Q: The target is an archaeal ArnR1-like winged helix-turn-helix domain-containing protein.

Target sequence: MKVPQEKQKYRSKGRIFADILKAVQDEGKARTTHILYKSNLSHDRLSKYLINLEESGLLVRTEDGEKVLYEITDKGQRFIAEFKRMEAFADAFGLDI

Starting nanobody, numbered sequentially: EVQLVESGGGLVQPGGSLRLSCTTSTSIDDDTLLGWYRQAPGKQRELVASILGENNTKYADSMKGRFTISRDNARNTVFLEMNNLTTEDTAVYYCNAVFDWRISSPNRYWGQGTQVTVSS

A model of the two together, with the target as the first chain:
Amino acid sequence: MKVPQEKQKYRSKGRIFADILKAVQDEGKARTTHILYKSNLSHDRLSKYLINLEESGLLVRTEDGEKVLYEITDKGQRFIAEFKRMEAFADAFGLDI
Amino acid sequence: EVQLVESGGGLVQPGGSLRLSCTTSTSIDDDTLLGWYRQAPGKQRELVASILGENNTKYADSMKGRFTISRDNARNTVFLEMNNLTTEDTAVYYCNAVFDWRISSPNRYWGQGTQVTVSS
């Protein structure tokens, strides 16, 4: 089943979480506009995912004056690693997840 | 509050070109995500192009090669150069800016839009 897409193939929520976390990890301390650019999400959707990730302890948010920075936590890094292992497992059976 | 003002729209023949401009009422920098969207009658608003910093650009597939987004931070302005226009490009074009202050409103702003009409 394909759901409507703006510019790219539908992604599961797990994949979206992993993509956001990877974007933050790559930056070290990531500004929200850089996450928005890299994640290929709308502003409204990204804001909801960021709240979830922060509440779940996968990201931490800090404020530097009026600006917001996100950093990945140890739990968030573990999530990326486990998701990557799950993808490799599925790929070994010829499946995309 | 931030205001965005578009200009440069109008009536143009197929195959023609237009350059849209959008000026912000506040400073923009390389962490400001700027973009152009469009909405044709009866259709959903869609991304045309976005730019982060000097050279990080994205284009909708149908606009790639025909449209060019650019920015001039010193003038608080983002541009959209549109070439080889067709009637399918007729729409209201909206400027968008996202600032890295906070992800919540009001860190995202829209212009009022400028009409582009491609007709013989």
């Amino acid at each position: 089943m394909k759901v409507p897409q703006e510019k790219q193939k539908y992604r599961s929520k797990g994949r979206i979480f992993a993509d956001i976390l990877k974007a933050v990890q790559d930056e070290g301390k990531a500004r929200t506009t850089h996450i928005l650019y890299k994640s290929n999400l709308s502003h409204d959707r990204l804001s909801k995912y960021l709240i979830n990730l922060e509440e779940s302890g996968l990201l931490v948010r800090t404020e530097d004056g009026e600006k917001v920075l996100y950093e990945i936590t140890d739990k968030g890094q573990r999530f990326i690693a486990e998701f990557k292992r799950m993808e490799a497992f599925a790929d070994a059976f010829g499946l995309d997840i | 509050e931030v205001q965005l003002v578009e200009s440069g729209g109008g009536l143009v023949q197929p195959g023609g070109s237009l350059r849209l401009s959008c000026t912000t009422s506040t400073s923009i920098d390389d962490d400001t995500l700027l973009g152009w969207y469009r909405q044709a009658p009866g259709k959903q608003r869609e991304l045309v192009a976005s730019i982060l910093g000097e050279n990080n650009t994205k284009y909708a597939d149908s606009m790639k090669g025909r449209f060019t987004i650019s920015r001039d931070n010193a003038r608080n302005t983002v541009f959209l150069e549109m070439n080889n226009l067709t009637t399918e490009d007729t729409a209201v074009y909206y400027c968008n800016a996202v600032f890295d202050w906070r992800i919540s409103s009001p860190n995202r702003y829209w212009g009022q839009g400028t009409q582009v009409t491609v007709s013989s």

A: All structures and binding outcomes here are computed, and none has been checked by experiment.

Q: What does N56D do? This CDR2 asparagine rests against the target's Y37.

A: Predicted binding is essentially unchanged, so the parent sequence stays. The similarly sized aspartate keeps the contact and adds a backbone hydrogen bond to Y37, without evident benefit.

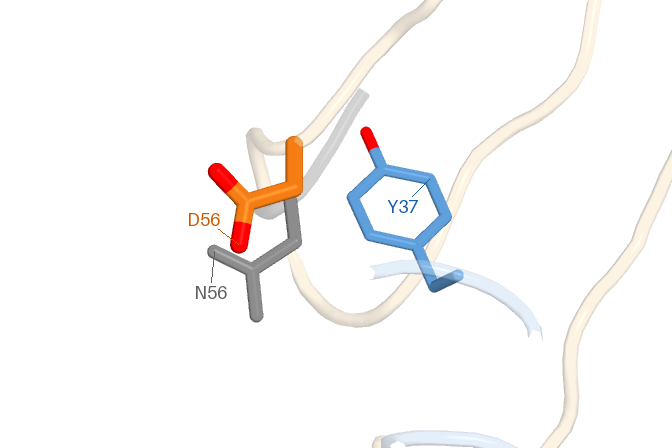
N56D beside target Y37, with the old side chain gray, the new one orange and target residues blue. In every panel, a dashed line is a polar contact in that particular model; a bond that most other predictions lack is treated as absent in the text.

Q: And D29K/L33W/K58Y? In CDR1, D29 pairs with target K67, and L33 lies against target T33 and L36. K58 in CDR2 hydrogen-bonds to the target's N40 and Y37 backbone.

A: The trio is predicted to weaken binding and is dropped. No reliable pose emerges. Charge repulsion, crowding or lost hydrogen bonds could each contribute.

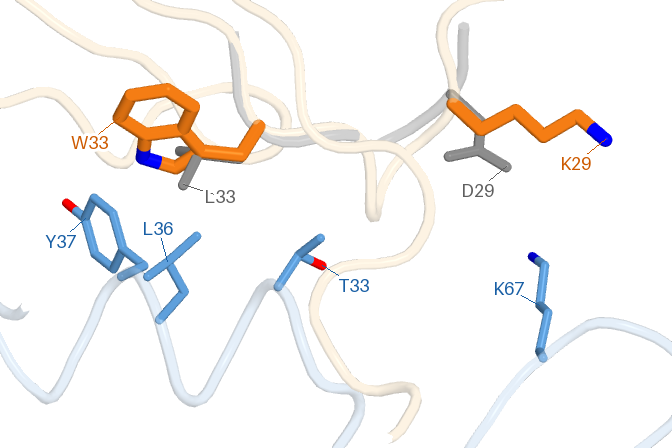
L33W and D29K overlaid on the parent pose, with target T33, L36, Y37 and K67.

Q: What about D29E/Y59P/I103L? Of these, only D29 has a steady partner, target K67.

A: Modelled binding weakens, with no dependable pose, so the parent sequence stands. Glutamate keeps the charge, and proline might distort the strand at 59, but the effects cannot be separated.

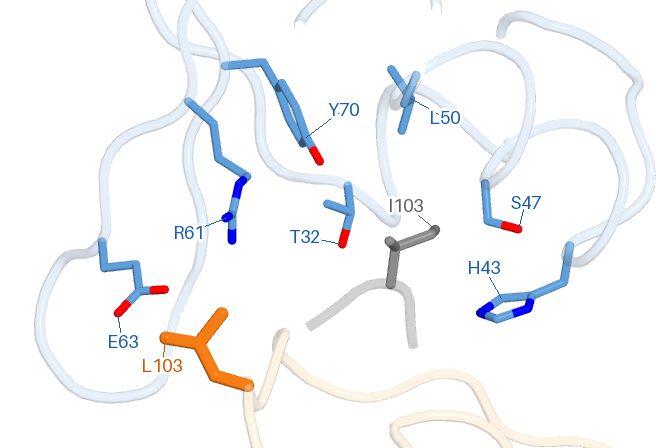
I103L overlaid on the parent pose, near target T32, H43, S47 and L50.

Q: How does D31Y fare? The binder's D31 forms a salt bridge with target R31 and hydrogen-bonds to target H34 and, through the backbone, T33.

A: It is predicted to weaken binding and is discarded. The pose is uncertain, but a bulky, neutral ring probably cannot replace a carboxylate beside that arginine.

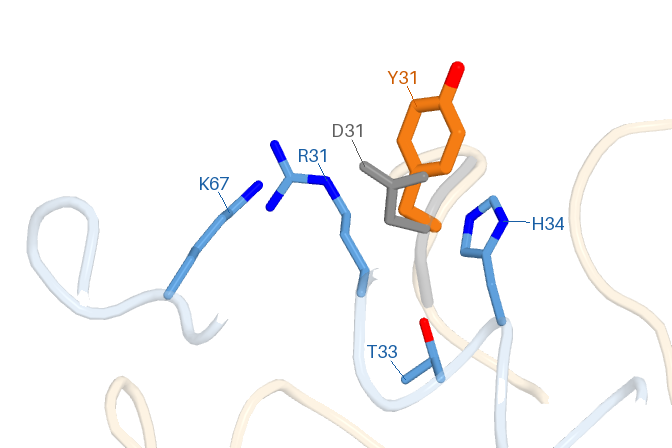
D31Y overlaid on the parent pose, with target R31, T33 and H34.

Q: And K58R/D100W? K58 holds target Y37 and N40, while D100 in CDR3 touches target T33 and forms salt bridges with target R31 and K67.

A: Weaker binding is predicted, without a trustworthy pose, and neither is kept. Losing the acid between two basic residues is a plausible cause, though K58R may contribute.

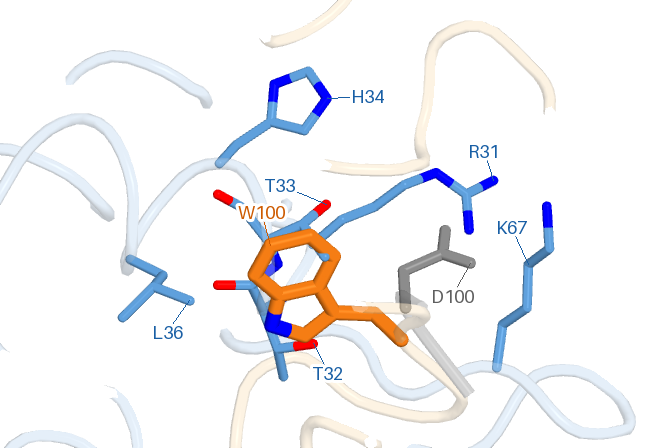
D100W overlaid on the parent pose, with target R31, T33 and K67.

Q: What happens with W101G? This CDR3 tryptophan makes a backbone-to-backbone hydrogen bond with target V68.

A: It is predicted to strengthen binding and enters the parent sequence. The pose shifts: G101's backbone bonds to target T32, and the binder's R102 gains a salt bridge with target E63, despite nearing the like-charged R61. Glycine's small size and flexibility probably let the loop resettle.

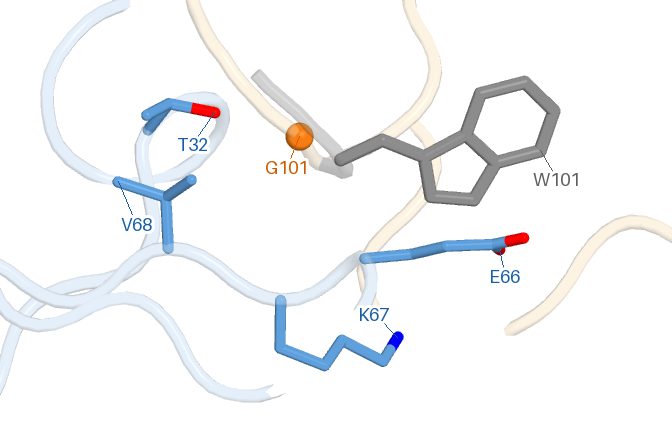
W101G with target T32, K67 and V68.

Q: What about L52F/S104P/S105G? L52 in CDR2 sits against target H34 and Y37. In CDR3, S104 grazes target S47, and S105 has no lasting contact.

A: Predicted binding weakens sharply, and the set is rejected. Without a reliable pose, contacts offer no explanation.

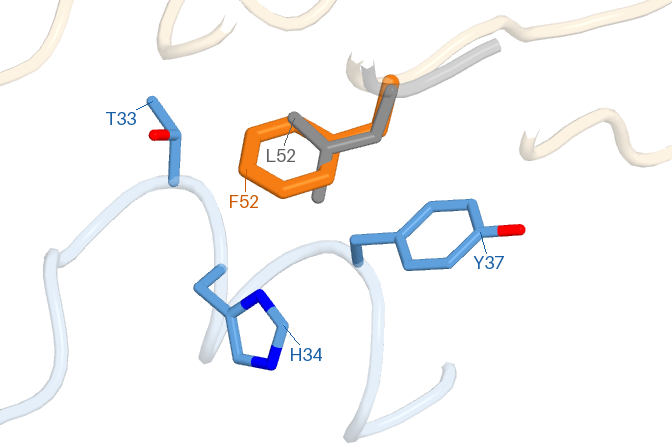
L52F with target T33, H34 and Y37.

Q: And L52F alone, at that same H34 and Y37 patch?

A: This is also predicted to weaken binding, though less severely, and is left out. The pose is unresolved; the larger ring may be hard to accommodate in this parent sequence.

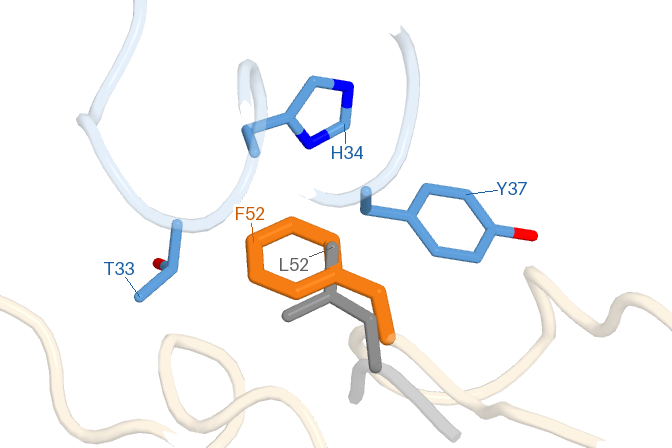
The single mutation L52F near target H34 and Y37.

Q: What does N107I do? This CDR3 asparagine hydrogen-bonds to target H43.

A: Binding is expected to weaken, so N107 stays. No dependable pose results, but isoleucine's side chain cannot hydrogen-bond, which may explain the loss.

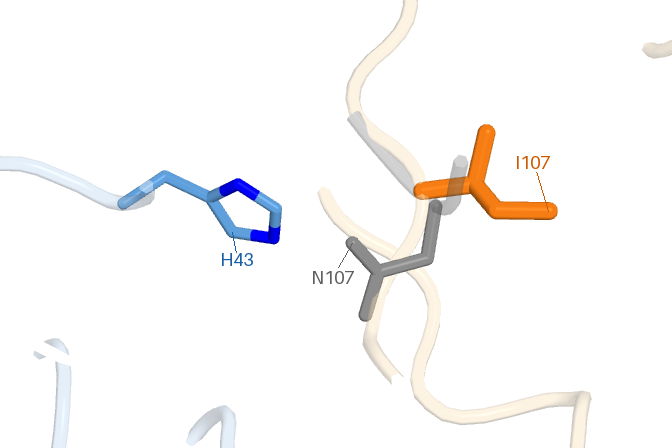
N107I beside target H43.

Q: How about L52F/S104P, changing the leucine on target H34 and Y37 and the serine skimming target S47?

A: The pair is predicted to weaken binding greatly and is dropped, again without a settled pose. Proline apparently compounds the cost of F52 here, and the steep fall does not require S105G.

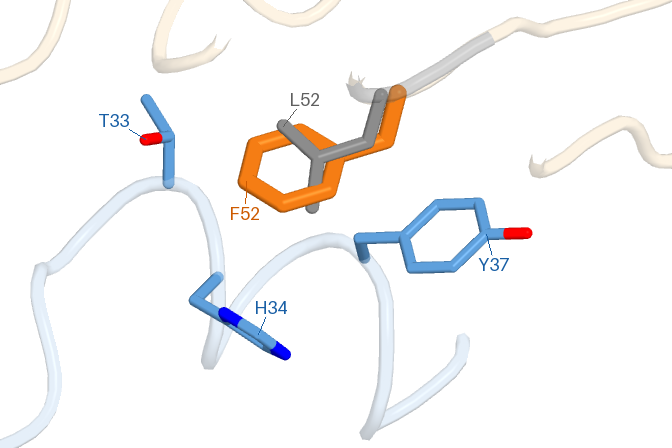
L52F, from the double mutant, with target T33, H34 and Y37.

Q: And S104P/R108E? S104 brushes target S47, and R108 in CDR3 leans on target H43.

A: Together they are predicted to strengthen binding, and both join the parent sequence. P104 has no steady contact, and E108 stays on H43 while approaching the like-charged target D44. The binder's V98 gains H43, while its I103 loses H43 and target L50. These contacts do not explain the gain, and neither mutation can be credited alone.

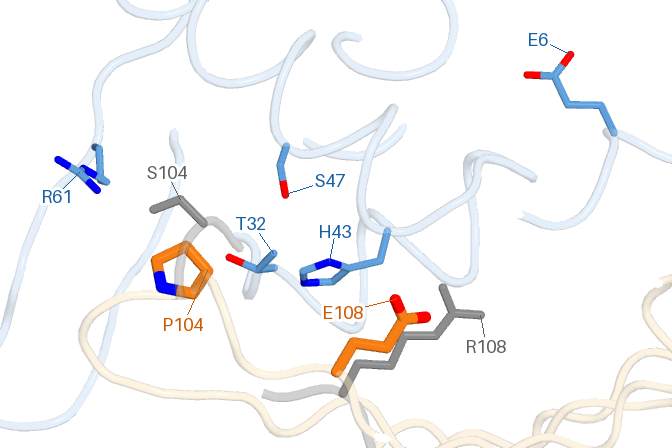
R108E and S104P with target T32, H43 and S47.

Q: How does L52F fare in this parent sequence, where leucine still touches target H34 and Y37?

A: It is predicted to weaken binding and is not retained. The ring adds contact with target T33, but the binder's D31 loses its hydrogen bond to H34, possibly an unfavorable trade here.

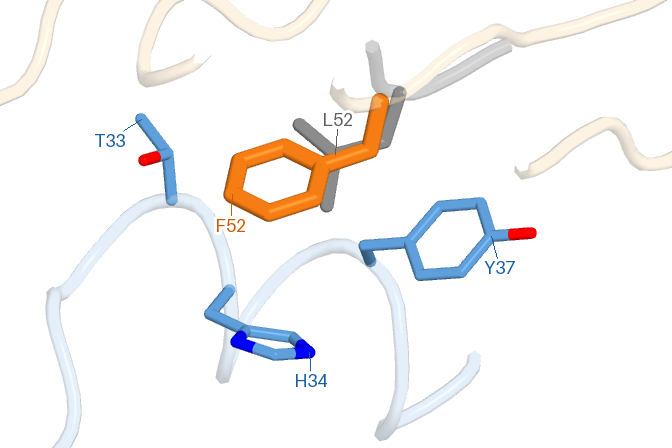
L52F against target T33, H34 and Y37.

Q: What about S105G alone? The serine now just reaches target H43.

A: Stronger binding is predicted, and G105 is carried forward. It still only grazes H43, but the binder's I103 regains H43 and target L50, while V98 leaves H43. A flexible residue after P104 may help the loop seat its isoleucine.

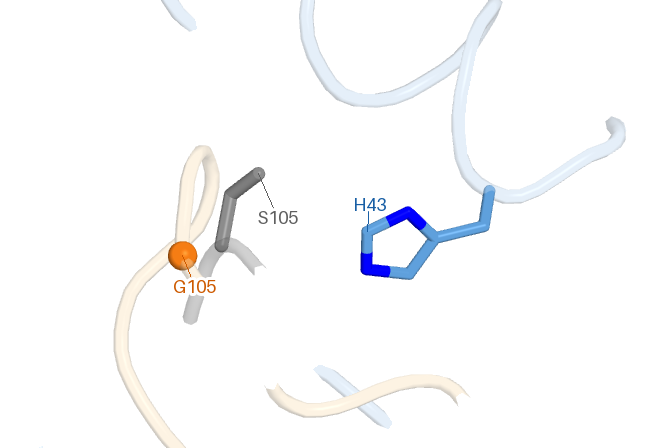
S105G near target H43.

Q: And N56Q, lengthening the asparagine against target Y37?

A: Predicted binding holds about level, so N56 remains. Like aspartate, glutamine keeps the contact and adds a backbone hydrogen bond to Y37, suggesting that this position tolerates several polar side chains.

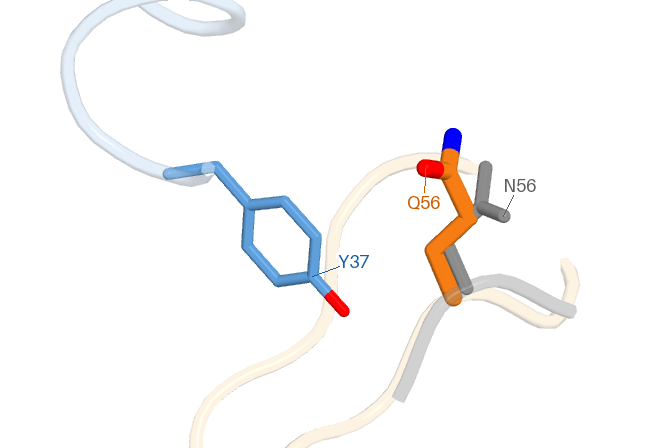
N56Q beside target Y37.

Q: What comes of L52F/N56Q/V98E? L52 touches target H34 and Y37, N56 touches Y37, and V98 in CDR3 contacts target T33 and L36.

A: The combination is predicted to weaken binding and is set aside. F52 adds T33, Q56 bonds to Y37 through the backbone, and E98 adds a hydrogen bond to target H43. However, binder D31 loses its H34 bond, I103 trades target L50 for L46, and P104 loses target I51. Those losses may outweigh the gains.

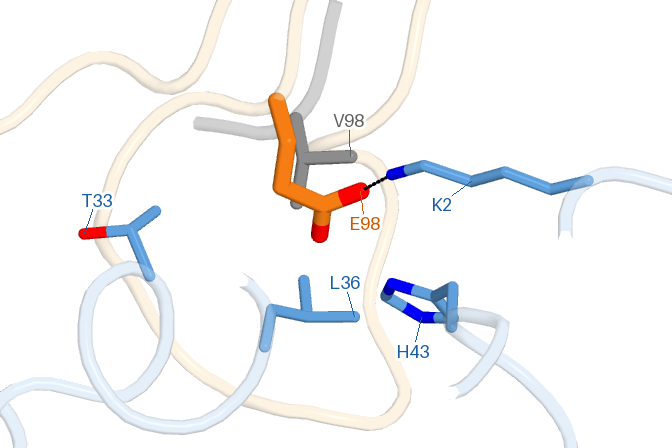
V98E with target T33, L36 and H43.

Q: And L52F/V98E/P106L? L52 again starts on target H34 and Y37, and V98 on target T33 and L36, while P106 in CDR3 has no steady partner.

A: This is predicted to strengthen binding and becomes the parent sequence. The pose shifts: F52 spans T33, H34 and Y37, E98 hydrogen-bonds to target H43, and the binder's D100 gains packing and hydrogen bonds with T33. Binder D31 still loses its H34 bond. L106 makes no stable contact, so removing proline may free the loop to accommodate the other mutations. That is uncertain, because the previous round also differed by carrying Q56.

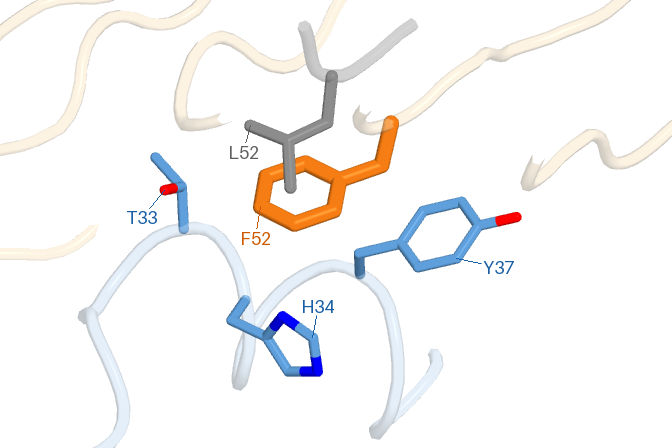
L52F, from the triple mutant, with target T33, H34 and Y37.

Q: Which design comes out best?

A: That one, carrying L52F/V98E/W101G/S104P/S105G/P106L/R108E. It is predicted to bind far more strongly than the start, with a confidently modelled interface.

Final sequence: EVQLVESGGGLVQPGGSLRLSCTTSTSIDDDTLLGWYRQAPGKQRELVASIFGENNTKYADSMKGRFTISRDNARNTVFLEMNNLTTEDTAVYYCNAEFDGRIPGLNEYWGQGTQVTVSS

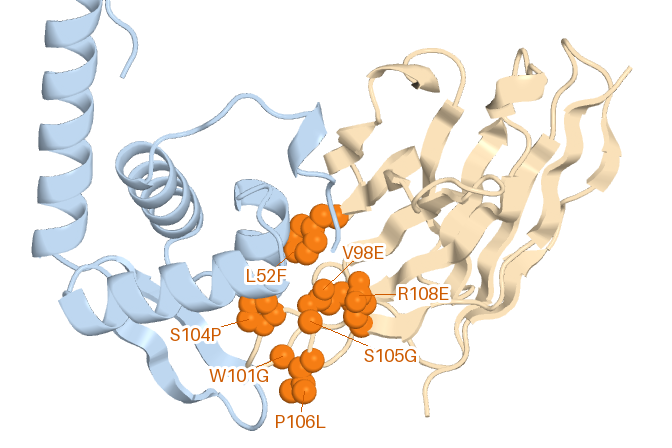
The final complex, with the target pale blue, the binder pale orange and mutated side chains as orange spheres.

Q: What does this target want from a binder?

A: The predictions favor acids at binder positions 31 and 100, paired with target R31, and close contact along the target helix bearing T33, H34, L36 and Y37. Binder L33 and F52 supply hydrophobic packing there, N56 and T57 make backbone hydrogen bonds to Y37, and K58 reaches both Y37 and target N40. Position 56 accepts asparagine, aspartate or glutamine about equally.

In CDR3, they favor glycine at 101 and 105, arginine at 102 facing target E63, and polar residues at 98, 107 and 108 around target H43. Binder P104 ends up against target T32, H43 and L46.

They disfavor replacing the binder's D31 with tyrosine or N107 with isoleucine, and more tentatively D100 with tryptophan. Phenylalanine at 52 is best avoided as a lone change, since it appears in a predicted improvement only alongside E98 and L106.